Designing a minibinder against histidyl-tRNA synthetase

The target is histidyl-tRNA synthetase from Crocinitomix, possibly a single domain of it.

Target sequence: MTKYRLLNNEELQSFEDEFVKYLVVNGIAADDWKKMLDEKPEAAQQIVDLFSDVVFEKIMRSAKFLQIKRKSYVQAIQCLEDKMVMVALSTKNPDLDLQSVDWTTIDYKEFEIHSAEKSYEGKREEELYKLTEIGYYISEGDLFKALMLAAVQD

Starting binder: MTFEEVKKKLKRQLKIAVKNGSNDDESKEDAIIKLKIDLYFKNIDITEEQFKELVKLVIEIFSKQ

Folding the sequences together gives this model.
């Protein structure tokens, strides 16, 4: 079993150049690959599975921020080399939807804010991937910076 | 934190949320996601069967009128 999910066909097409390079590095020419797809589909699938792990490992290794936005709360994470720094903001107001809020203009005094740190318990990239399975996505860090400023100004 | 303590805290929080009118499908999904987040960041180690039990509890509480 792979450490990460498999790339779907659309994603694999977007990484076509990288996949071709991966085949070459592993000694598989284009004709050999086409033949393998026809004659050894299980072996071909194993190569795609391994490539999927390489792609996701690289994505997670380069990830610097994660975030999640839900109706009643948001959380942003700075993914440092040895630990994560997280800031969360929540509301008890059922009329609000924090998924669509403009974070540059809101009054942070109306919300509950807290922060925490957590060291990685295992491999950094696999831990970050687990968070994406929960619902976090990679971000540029704007939400983290906004929430962290709000947390310290309180 | 023990599994039984997690379960009791979850029940209390969910009953309060339902009483306050947070009883739609989005609120149920939010509760399950929040449970996963809390388990991860509080380093609470439970079995897969224990996790399924907590998810069933969330679904059950949100299904009651």

Every structure and binding effect described here is a computational prediction, not a measurement.

Round 1 makes the swap I37→Q in the binder's second helix, where isoleucine rests against the target's I68 and Y136. With this swap, the binder is expected to bind more tightly, and it becomes the current lead. Glutamine hydrogen-bonds to the target's Y73 and Y136, so its amide probably suits their hydroxyl groups.

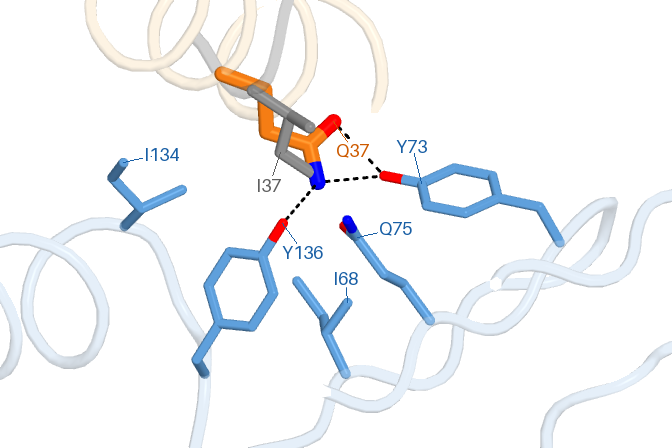
I37→Q, with the old side chain gray, the new one orange, and target residues including I68, Y73 and Y136 blue. In every panel, a dashed line is a polar contact in that particular model; the text goes by what most predictions agree on, which may be fewer bonds.

Round 2 pairs S22→Y with D45→K, at loop positions lacking steady target contact. Introduced into the current lead, they produce a predicted gain in binding, and both are kept. Y22 lies against the target's S72 and P94 and hydrogen-bonds to its T91 backbone, while K45 finds no lasting partner. The ring's reach is the likelier cause, though neither swap is tested alone.

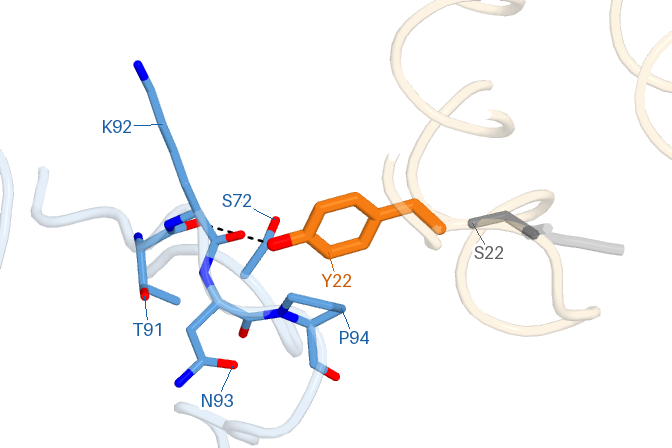
S22→Y beside target residues S72, T91 and P94.

Round 3 combines Y22→E, Y40→F and F41→L. Y22 holds the target loops just described, while Y40 and F41, on the second helix, both touch the target's K118 and L131, and Y40 hydrogen-bonds to its E127. These swaps render the modelled binder less sticky. E22 lets go, F40 lacks the hydroxyl for E127, and L41 keeps only the target's M86. Any of these losses could contribute.

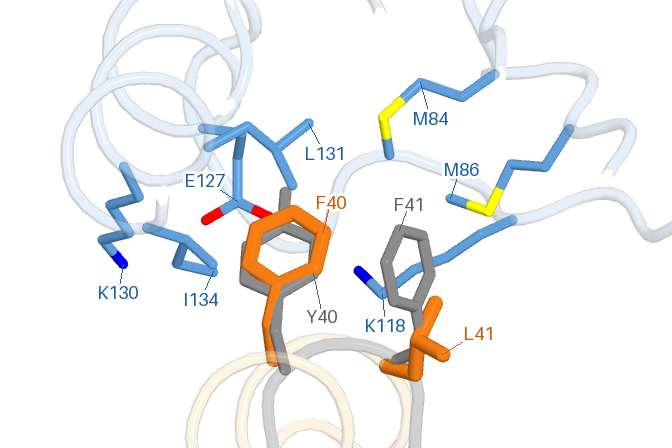
Y40→F and F41→L with target residues M86, K118, E127 and L131.

Round 4 tries E26→Q, Q37→L and Y40→V, replacing hydrogen-bond partners of the target's Q99, tyrosines and E127, respectively. The binder is expected to bind about as tightly, so the lead stands. Q26 makes only glancing contact and V40 retains just the target's K118, but L37 settles against its I68, I134 and Y136. That hydrophobic packing may offset the losses.

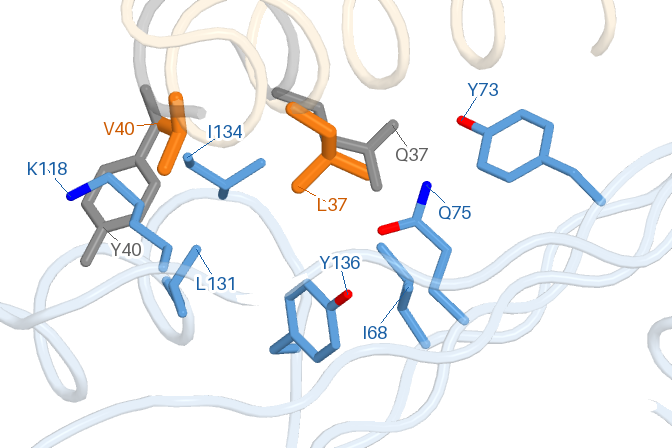
Q37→L and Y40→V with target residues I68, K118, I134 and Y136.

Round 5 makes I33→V and Y40→R, where the old residues lean on the target's R70 and its L131 patch, respectively. In the current lead, they produce a large predicted loss in binding. No reliable bound arrangement emerges, so contacts cannot explain it, although arginine may be unwelcome near the target's positive K118 and K130.

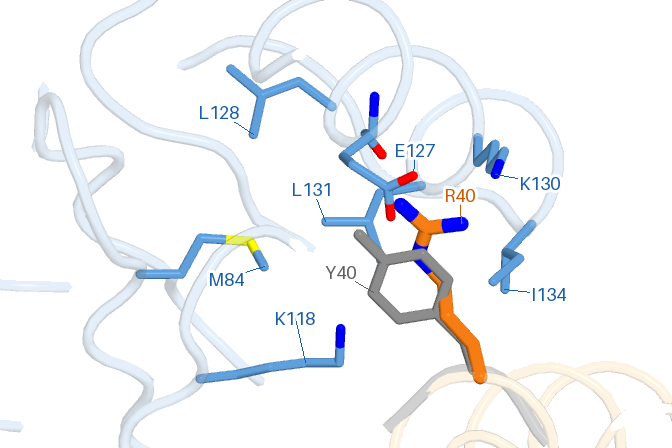
Y40→R laid onto the earlier design's pose, near target residues K118, E127 and K130.

Round 6 brings G21→K, I33→W and Q37→K. The originals respectively graze the target's P94, touch its R70 and bond to its tyrosines. The swaps render the binder far less sticky in the prediction, and its placement is uncertain. Crowding by larger side chains is one possible cause.

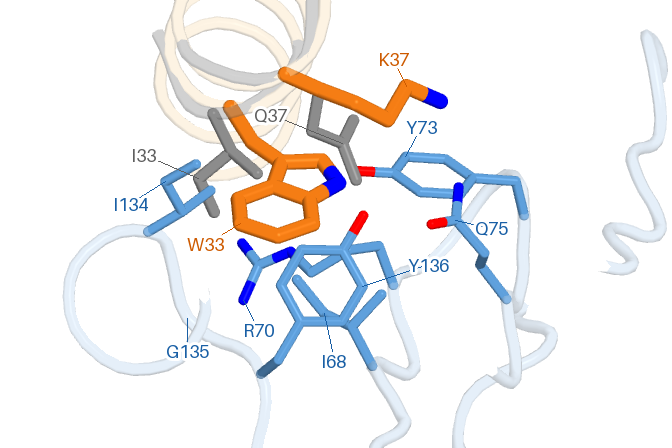
I33→W and Q37→K laid onto the earlier design's pose, near target residues R70, Y73 and Y136.

Round 7 tests E26→P and Q37→I, removing side chains that bond to the target's Q99, Y73 and Y136. The binder is expected to bind about as tightly, and the lead is unchanged. P26 loses contact, while I37 meets the target's I68, Q75 and Y136. New hydrogen bonds from the binder's backbone to Y73 may compensate.

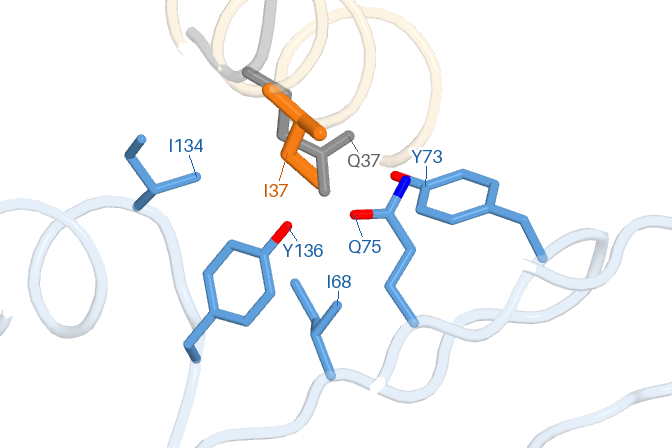
Q37→I among target residues I68, Q75 and Y136.

Round 8 applies E26→D and Y40→L to the partners of the target's Q99 and E127. Introduced into the current lead, they produce a steep loss in computed binding. There is no trustworthy pose to explain why this pair fares so much worse than round 4's swaps.

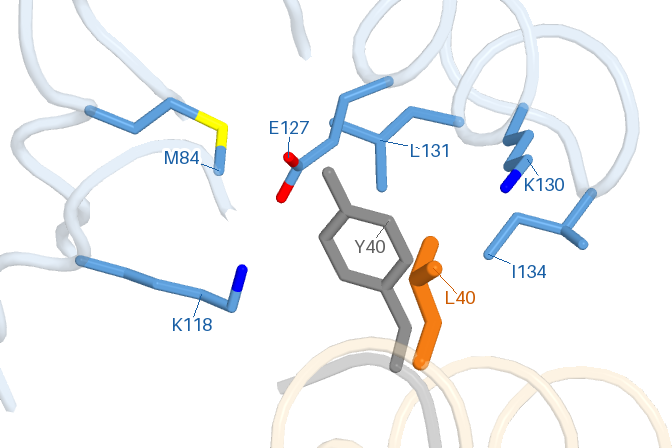
Y40→L with target residues K118, E127 and L131.

Round 9 combines D30→Q, Y40→Q and N43→W. D30 forms a salt bridge with the target's R70, Y40 covers its L131, and loop residue N43 bonds to its K118 and E121. The swaps leave the modelled binder much less sticky. Its position is unresolved, so lost charge pairing, lost ring packing and added bulk all remain candidate causes.

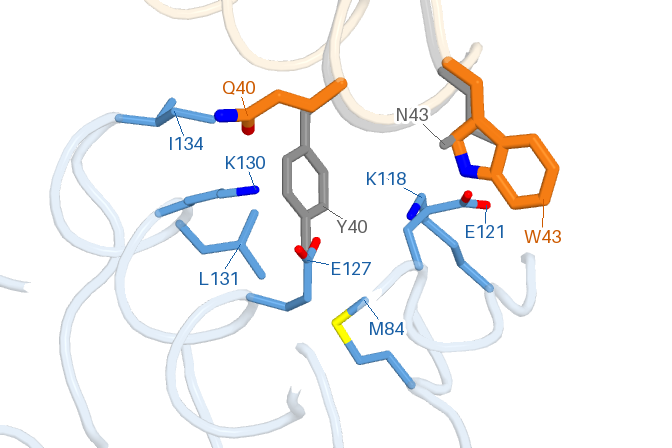
N43→W and Y40→Q laid onto the earlier design's pose, near target residues K118, E121 and E127.

Round 10 makes D24→E and K36→E. D24, in a loop, pairs with the target's K71, and helical K36 rests on its I134. With these swaps, the binder is expected to bind less tightly. E36 still touches I134, but E24 loses the salt bridge, suggesting that side-chain length may matter as well as charge.

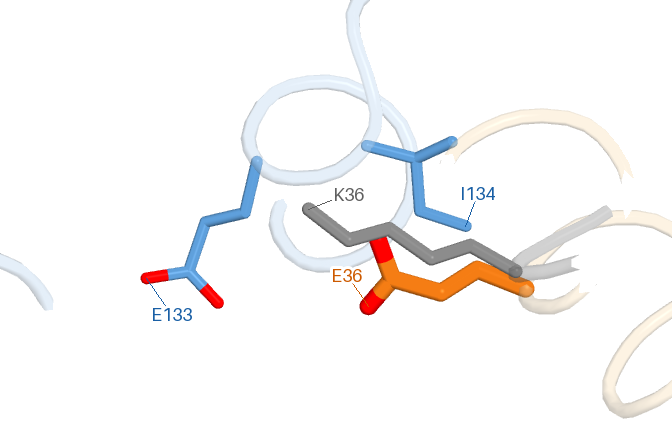
K36→E beside target residues E133 and I134.

Round 11 tries N20→H, G21→A and E26→Y. The first two positions skim the target's P94, while E26 touches its K71 and Q99. In the current lead, the swaps produce a predicted loss in binding. None of the new residues holds a contact, and the binder's packing against target R70 and Y73 diminishes, perhaps because the helix shifts.

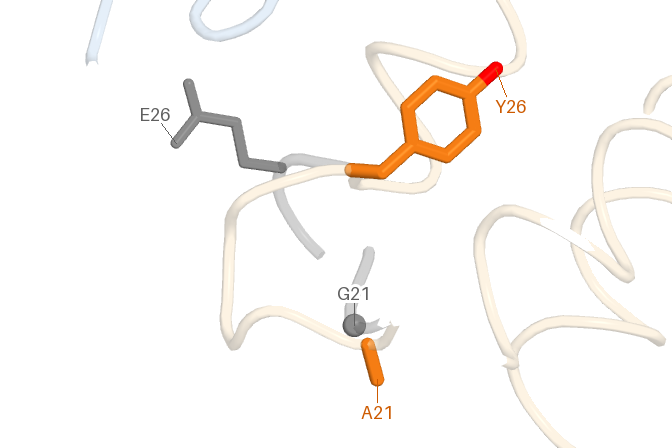
E26→Y and G21→A, with the old binder laid onto the new pose and no target residue close enough to draw.

Round 12 introduces Y22→D, E26→Q and K36→I, whose predecessors touch the target's P94, Q99 and I134, respectively. Together they render the binder far less sticky by prediction. I36 keeps its contact, but D22 and Q26 only brush the target, and the binder's E29, D30 and I33 each lose an interaction with target R70. Losing the ring while loosening around R70 plausibly explains the drop.

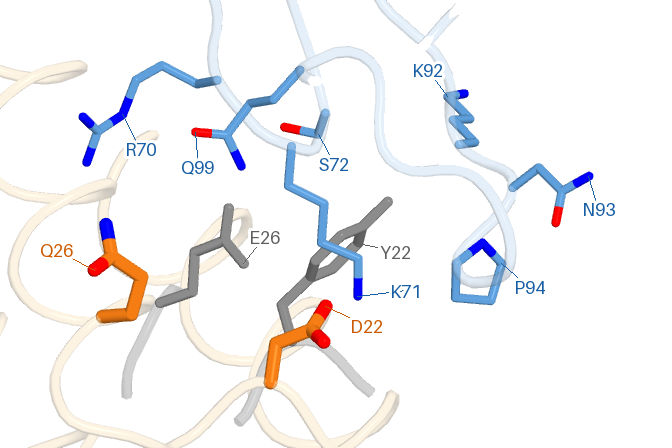
Y22→D and E26→Q with target residues R70, K71, P94 and Q99.

Round 13 combines K8→E, Q37→L and F41→W. K8, on the first helix, has no steady partner, Q37 bonds to the target's tyrosines, and F41 lies against its M86, K118, L131 and Y136. The binder is expected to bind more tightly, and all three swaps enter the current lead. E8 stays out of contact, and L37 nestles among the target's I68, Y73, I134 and Y136. W41 spans target I77, M84, M86, A116 and K118 and hydrogen-bonds to Y136. Its larger ring may fill this mostly hydrophobic patch while replacing a bond that glutamine supplied, but the credit cannot be divided.

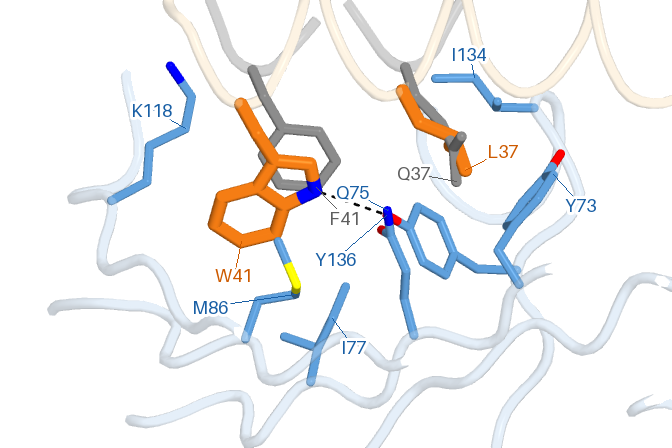
F41→W and Q37→L with target residues Y73, I77, M86 and Y136.

Round 14 makes D30→H, K34→E and L37→I along the helix face touching the target's R70, Y73 and I68. Introduced into the current lead, they produce a loss in predicted binding. H30 gives up the R70 salt bridge, I37 loses I68 and Y73, and the binder's Y22 sheds loop contacts. E34 forms its own bridge to R70, apparently without making up the difference.

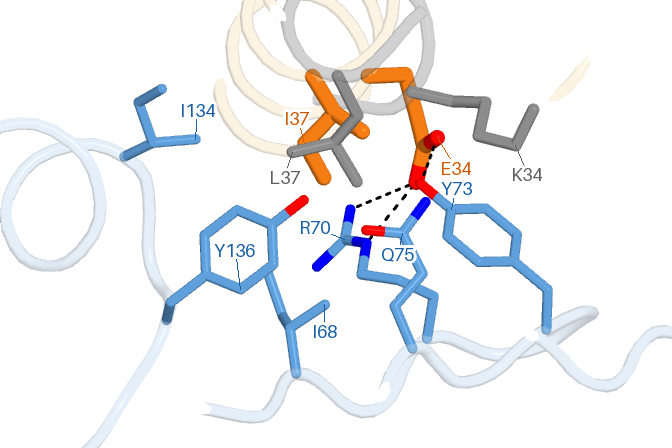
L37→I and K34→E with target residues I68, R70 and Y73.

Round 15 tests D30→Y alone, replacing the aspartate paired with the target's R70. This renders the modelled binder far less sticky. Tyrosine bonds to the target's S72 and touches its Y73, but the salt bridge disappears and the binder's Y22 again loses contacts. Both lost charge and added bulk could be responsible.

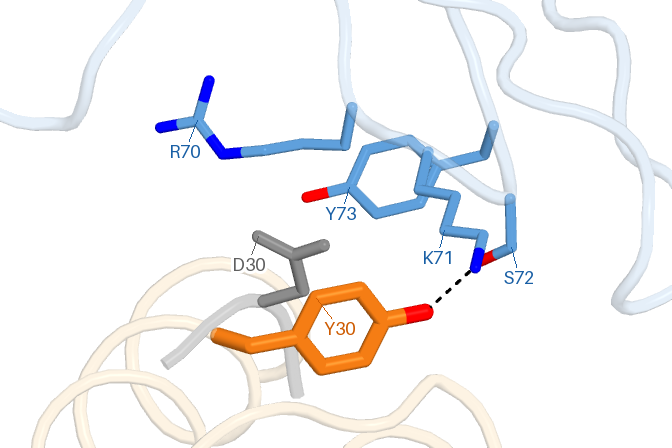
D30→Y beside target residues R70, S72 and Y73.

Round 16 makes L57→I on the third helix, where leucine has no steady target contact. The binder is expected to bind about as tightly, and the swap is not kept. Isoleucine also stays off the interface, which probably explains the result.

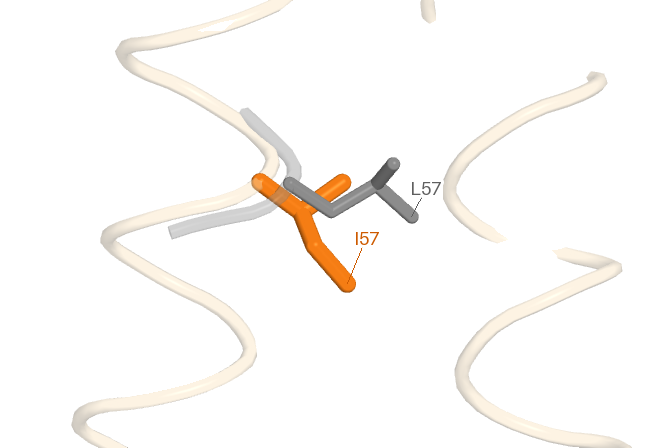
L57→I, with no target residue near enough to draw.

Round 17 tries D30→I, again replacing the partner of the target's R70. In the current lead, it produces a large predicted loss in binding. Isoleucine still lies against R70 and keeps the backbone hydrogen bond to target Y73, but cannot form a salt bridge. Taken with round 15, this suggests that packing cannot substitute for the negative charge.

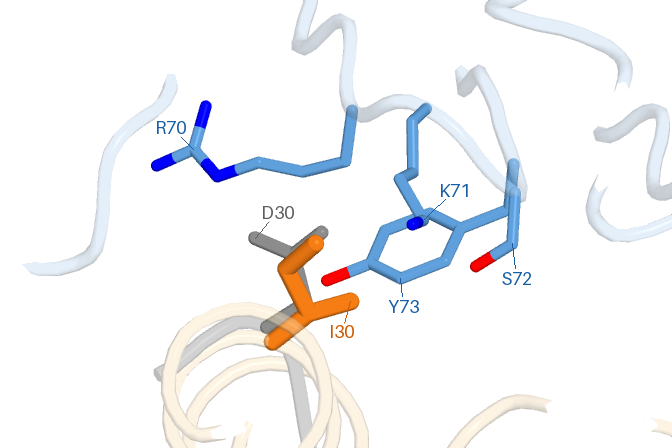
D30→I beside target residues R70 and Y73.

The best design overall comes from round 13. It carries K8→E, S22→Y, I37→L, F41→W and D45→K, and is predicted to bind far better than the start.

Final binder: MTFEEVKEKLKRQLKIAVKNGYNDDESKEDAIIKLKLDLYWKNIKITEEQFKELVKLVIEIFSKQ

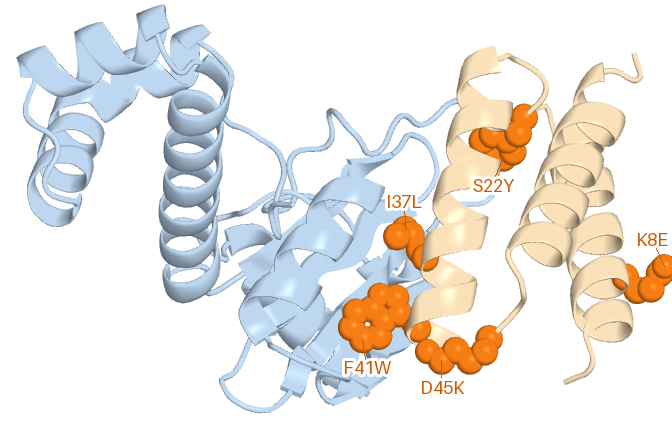
The final complex, with the target pale blue, the binder pale orange, and side chains that differ from the start as orange spheres.

The predictions favor a binder whose second helix carries the interface, helped by the flanking loops. The clearest preference is aspartate at binder position 30, facing the target's R70. On evidence from combined swaps, they also favor tyrosine at 22 against the target's S72 and P94, and leucine at 37 with tryptophan at 41 over its hydrophobic surface around I68, M86 and Y136. Glutamine also serves at 37 when 41 is phenylalanine.

Tyrosine is the safest choice at binder position 40, where it offers both ring packing and a bond to the target's E127, although valine is tolerated in one combination. The predictions argue most directly against uncharged replacements for the binder's D30. More tentatively, since other swaps accompany them, they disfavor acidic residues at 22 and arginine, leucine or glutamine at 40.